# Nanobody variants against an actinomycete PadR regulator

The target was a PadR family transcriptional regulator from Actinomycetes.

Target sequence: MEPLGRIGGATVDVLEVLLGSDQPRWGLEIIKLTGRPSGSVYPLLDRLERAGWVTSSWDDDSERRGPRRRMYVLTPDGAREAVKVCAKAAGRAGRRTRSTPATRPEVAR

Starting nanobody, numbered sequentially along the chain: QLQLVESGGGLVQAGGSMRLSCAASRNAEDYVVGWHRQAPGKQRELVAKIILYRPYYADSVKGRFTISRDNTKNTVYLQMNSLKVEDTAVYYCAAGETTNFWDYWGQGTQVTVSS

All structures here were modelled, so every effect on binding is a prediction rather than a measurement.

1. The first design combined R54T and T98L. Binder R54, in CDR2, formed a salt bridge with target E16 and lay against V83, while T98, in CDR3, touched target P76. Together the mutations were expected to lower affinity, and the starting design remained the reference. No reliable pose emerged. Losing the charge pair was a plausible cause, but the two effects could not be separated.

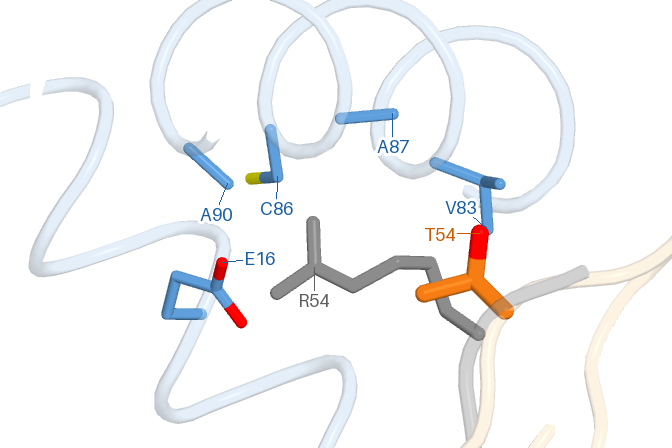
R54T near target E16 and V83, with the old side chain in gray, the new one in orange and target residues in blue. Each close-up shows one of several predicted models, with close polar atoms joined by dashes; the text counts only contacts that most of the models share.

2. I51W enlarged a CDR2 side chain that rested on target L19 and V83. With this mutation included, the binder was predicted to underperform the reference. The variant could not be placed with confidence; an indole was probably too bulky for the space that isoleucine occupied.

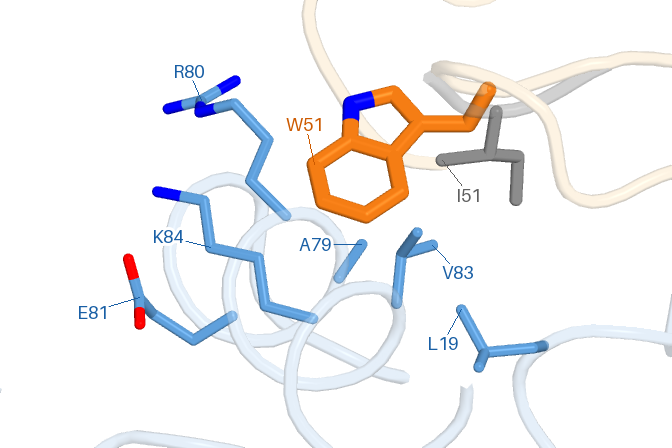
I51W laid onto the reference pose, near target L19, A79 and V83.

3. Y53V replaced the CDR2 tyrosine that leaned on target A87. The binder's modelled hold on the target loosened. Its position became uncertain, and a short, branched valine may have lacked the reach to meet that target helix.

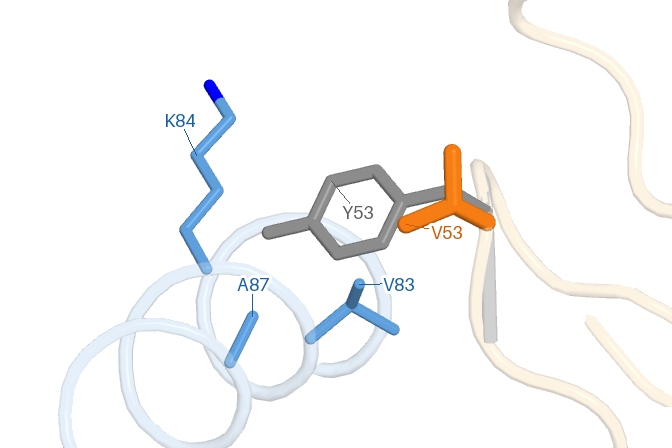
Y53V superimposed on the reference pose, beside target V83, K84 and A87.

4. Y56I changed the CDR2 residue covering target L19 and G20. The mutation was expected to reduce affinity. There was no dependable complex to inspect, but glycine leaves the backbone exposed, and a flat ring likely covered that surface better than a branched chain could.

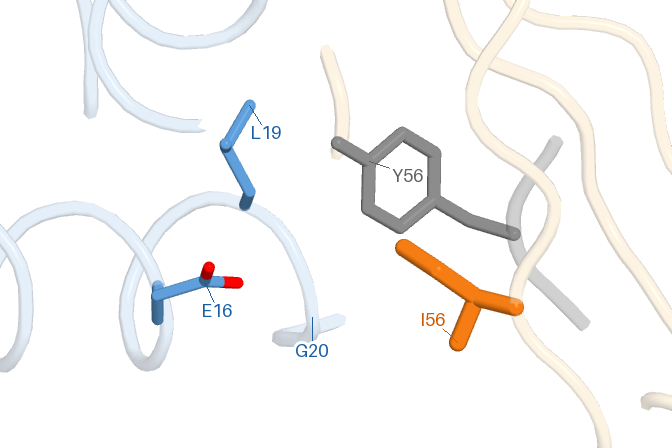
Y56I with target E16, L19 and G20.

5. I51L and L52R altered neighbouring CDR2 residues, the first touching target L19 and V83, the second V83 and K84. A binder carrying both was predicted to fall short of the reference, and it had no well-defined pose. Arginine may have been repelled by target K84, or the different branching of leucine may have fitted poorly at binder position 51.

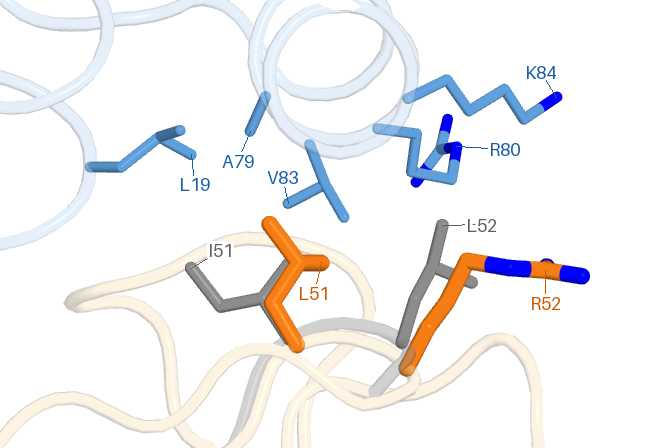
I51L and L52R laid onto the reference pose, near target L19, V83 and K84.

6. E97L removed the charge from a CDR3 residue that only grazed target P76 and R80. The predicted hold tightened greatly, and this design became the reference. Binder L97 sat against target P76, the pose shifted, and framework L46 gained a contact with target D22. The nonpolar proline ring likely suited leucine better than a carboxylate, which is costly to strip of water without a good partner.

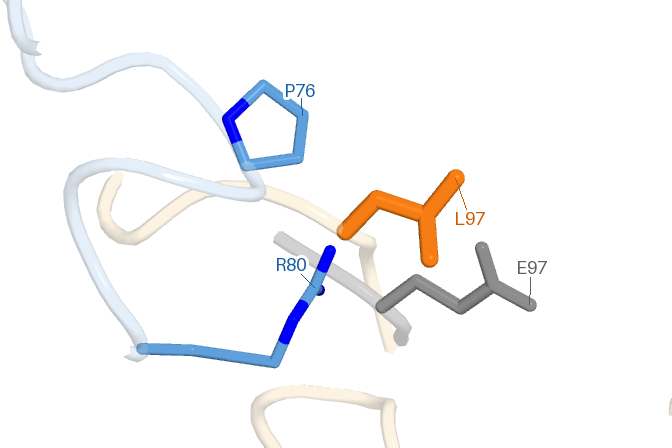
E97L beside target P76 and R80.

7. On the E97L background, R54Y replaced the arginine that paired with target E16 and now touched both V83 and C86. The mutation was expected to lower affinity sharply. No trustworthy pose was obtained. Tyrosine offered plenty of packing surface but no positive charge, which suggested that bulk could not substitute for the salt bridge.

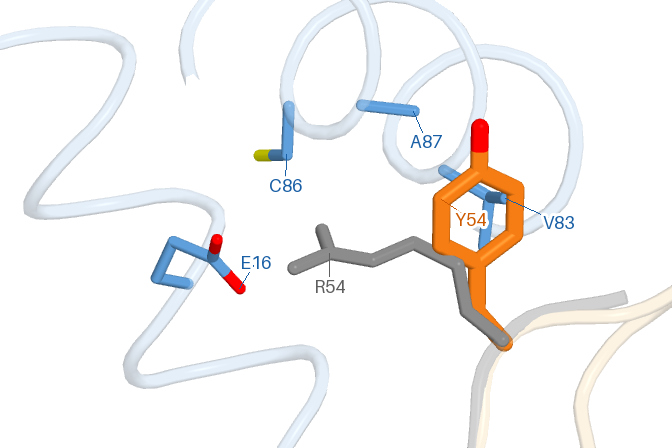
R54Y superimposed on the reference pose, with target E16, V83 and C86.

8. Y56F and N100H came together. Binder Y56 covered target L19 and G20, and N100, in CDR3, met the target loop at D22 and Q23. With both included, the binder was predicted to outbind the reference, and both were carried forward. F56 kept the tyrosine's partners, while H100 reached target V73 on a strand. Binder I51 also gained target A79, and binder K49 lost its packing against G20. The hydroxyl seemed dispensable and the imidazole may have added useful surface, though neither mutation could take the credit alone.

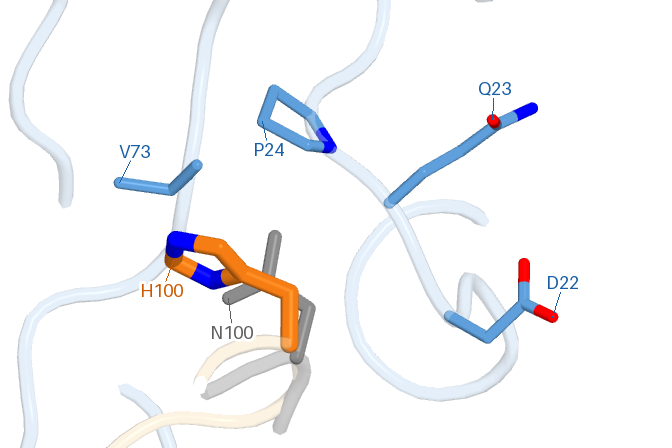
N100H among target D22, Q23, P24 and V73.

9. L52T put a smaller, more polar residue where leucine contacted target V83 and K84. The computed hold loosened considerably. T52 touched target R80 instead, binder Y53 left target A87, and binder D30 lost its backbone hydrogen bond to R80. A new contact between binder H100 and target D22 did not compensate. Leucine probably helped seat CDR2 and the adjacent CDR1 against this helix.

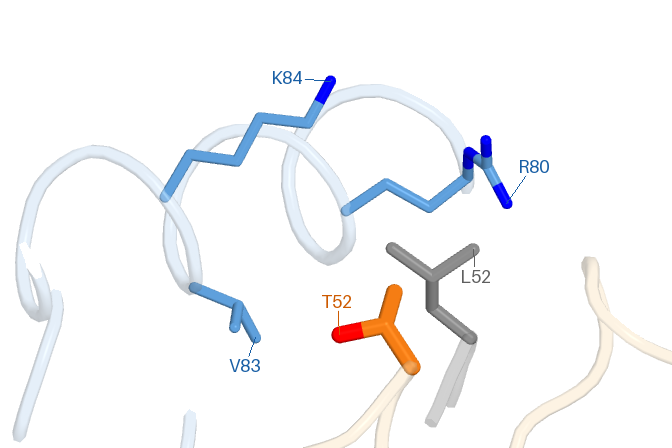
L52T beside target R80, V83 and K84.

10. T99D introduced a charge at a CDR3 position in only glancing contact with target L18, S21, D22 and A79. The mutation was expected to cost a great deal of affinity. The binding geometry was unresolved, but a carboxylate would plausibly be unwelcome beside the target's nonpolar L18 and A79 and acidic D22.

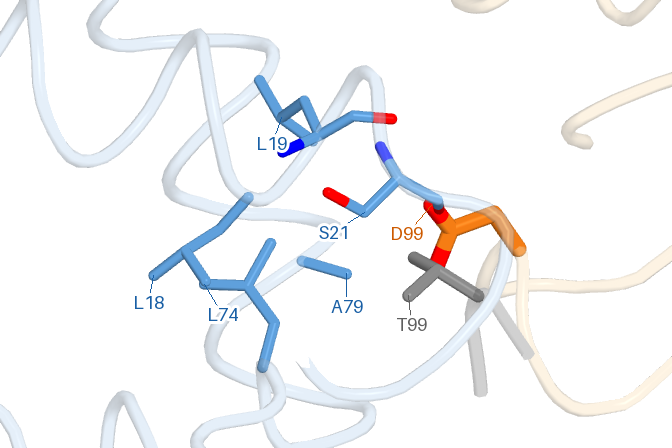
T99D near target L18, S21, L74 and A79.

11. D30N was paired with F56M. Binder D30, in CDR1, made a backbone hydrogen bond to target R80, and F56 lay over target L19 and G20. With this pair present, the binder was predicted to fall far behind the reference. It adopted no convincing pose. Removing a negative charge near the arginine, removing the flat ring, or both could have been responsible.

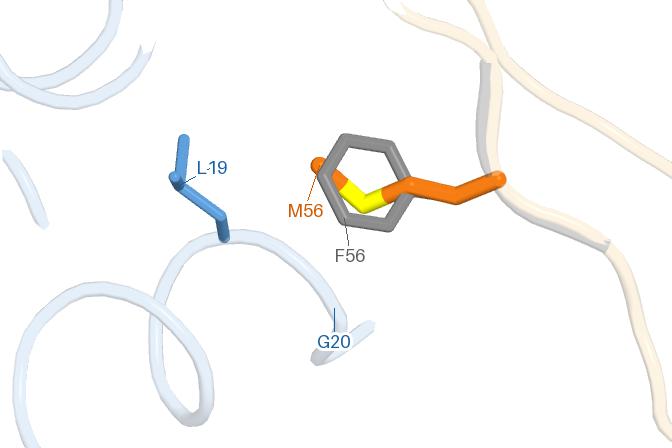
F56M laid onto the reference pose, beside target L19 and G20.

12. R54L put a purely hydrophobic side chain in place of the arginine that bridged to target E16 and touched V83. The modelled hold weakened markedly, and the binder could not be positioned reliably. Leucine might have suited the valine, but like tyrosine it could not pair with the glutamate, again pointing to the importance of the charge.

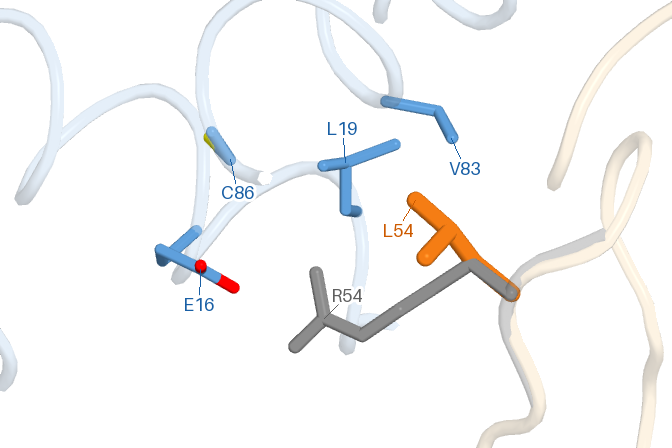
R54L superimposed on the reference pose, with target E16, L19, V83 and C86.

13. T99P replaced the CDR3 threonine that brushed target L18, S21, D22 and A79. The mutation was expected to raise affinity, and it joined E97L, Y56F and N100H in the reference. P99 nestled against target L74 and A79. Its neighbours gained too: binder T98 reached target T75, and H100 added packing against target L18 and a hydrogen bond to the Q23 backbone. Proline likely supplied a compact nonpolar surface while holding the loop in a favorable shape.

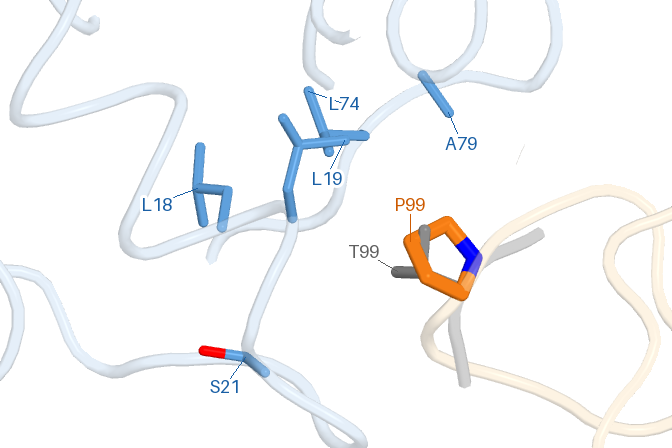
T99P among target L18, S21, L74 and A79.

14. H100F exchanged one ring for another. The histidine contacted target L18, Q23, V73 and L74 and formed hydrogen bonds to the backbone of Q23 and L74. With phenylalanine there, the binder was predicted to underperform the reference. F100 lay against target D22, Q23, P24 and V73 without those bonds, while binder T98 lost target T75 and binder F101 lost P24 and V73. The imidazole nitrogens probably anchored the loop in a way that a hydrocarbon ring could not.

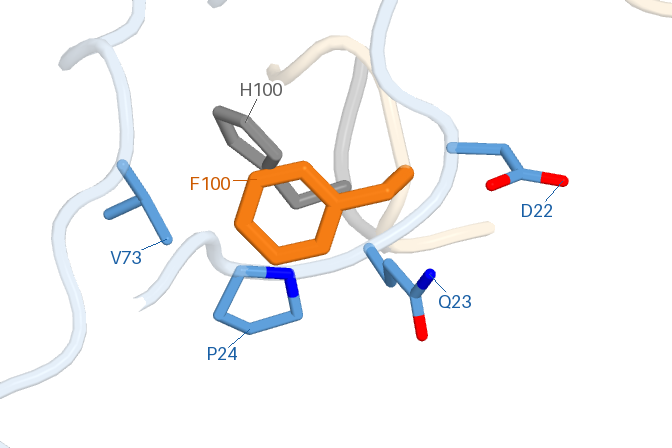
H100F near target D22, Q23, P24 and V73, with the earlier binder laid onto the new pose.

15. K49N and F56W shortened one CDR2 side chain and enlarged another. K49 donated hydrogen bonds to the backbone of target L19 and S21, and F56 covered target L19 and G20. The predicted hold loosened severely, with no credible pose to examine. Asparagine may have been too short to reach the backbone, or tryptophan too large for the site; the design did not distinguish these possibilities.

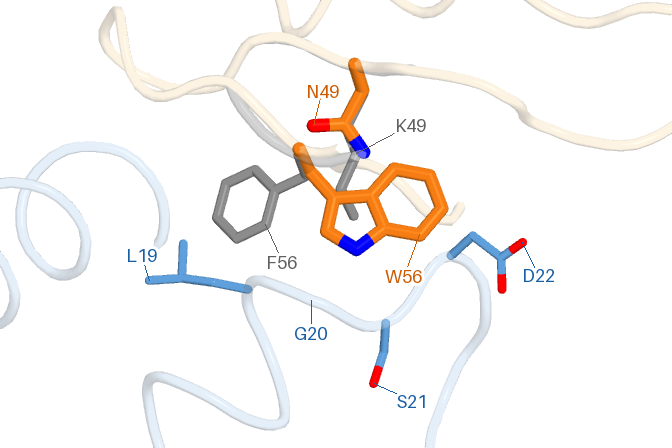
K49N and F56W laid onto the reference pose, near target L19, G20, S21 and D22.

16. F56M, on its own, replaced the ring over target L19 and G20 with a flexible chain. The mutation was expected to lower affinity. M56 kept both partners, but binder H100 lost target L18. The contacts explained little, though methionine may have covered the flat surface less snugly. The loss was milder than in design 11, hinting that D30N had contributed there, although that design also lacked T99P.

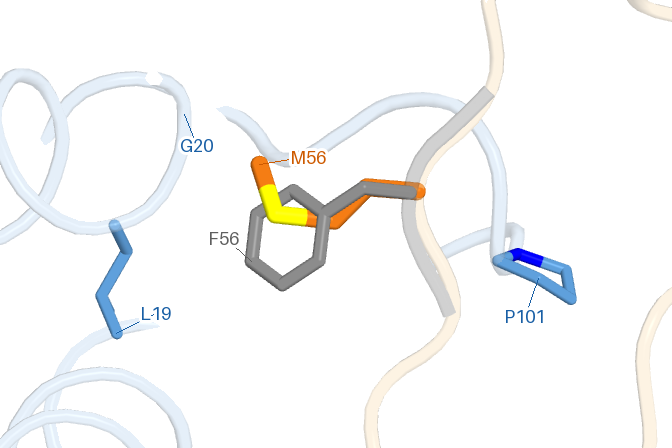
F56M beside target L19 and G20.

The best overall was design 13, carrying Y56F, E97L, T99P and N100H. It was predicted to bind far better than the starting nanobody, and its interface was modelled with confidence.

Final sequence: QLQLVESGGGLVQAGGSMRLSCAASRNAEDYVVGWHRQAPGKQRELVAKIILYRPFYADSVKGRFTISRDNTKNTVYLQMNSLKVEDTAVYYCAAGLTPHFWDYWGQGTQVTVSS

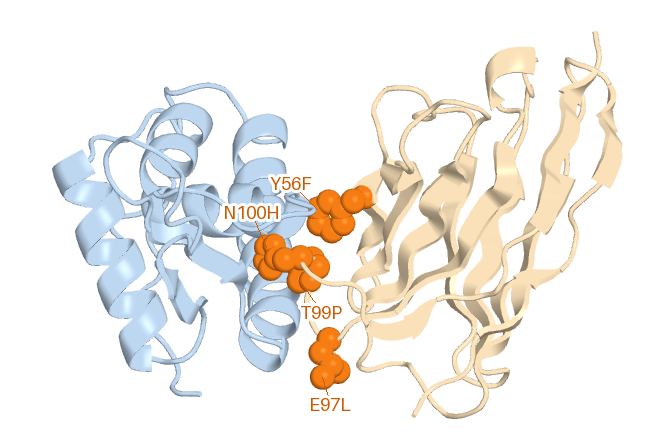
The final complex, with the target in pale blue, the binder in pale orange and side chains that differ from the start as orange spheres.

In CDR2, the predictions favored a closely fitted hydrophobic patch flanked by long, positive side chains. Binder I51, L52 and Y53 gathered around target V83, R54 paired with target E16, and K49 reached the backbone of target L19 and S21, although that lysine was never varied alone. At binder position 56, a phenylalanine or tyrosine ring best suited target L19 and G20.

In CDR3, they favored leucine at 97 against target P76, the largest predicted gain, and proline at 99 against target L74 and A79. Position 100 did best with histidine, which could both pack and hydrogen-bond to the target backbone. Binder T98 added contacts with target T75 and P76, and binder F101 with target P24 and V73.

The predictions argued against a neutral residue at binder position 54, a much larger one at 51, smaller branched ones at 52 or 53, and a nonaromatic one at 56. They likewise disfavored a negative charge at 97 or 99, and a ring at 100 that could not form hydrogen bonds.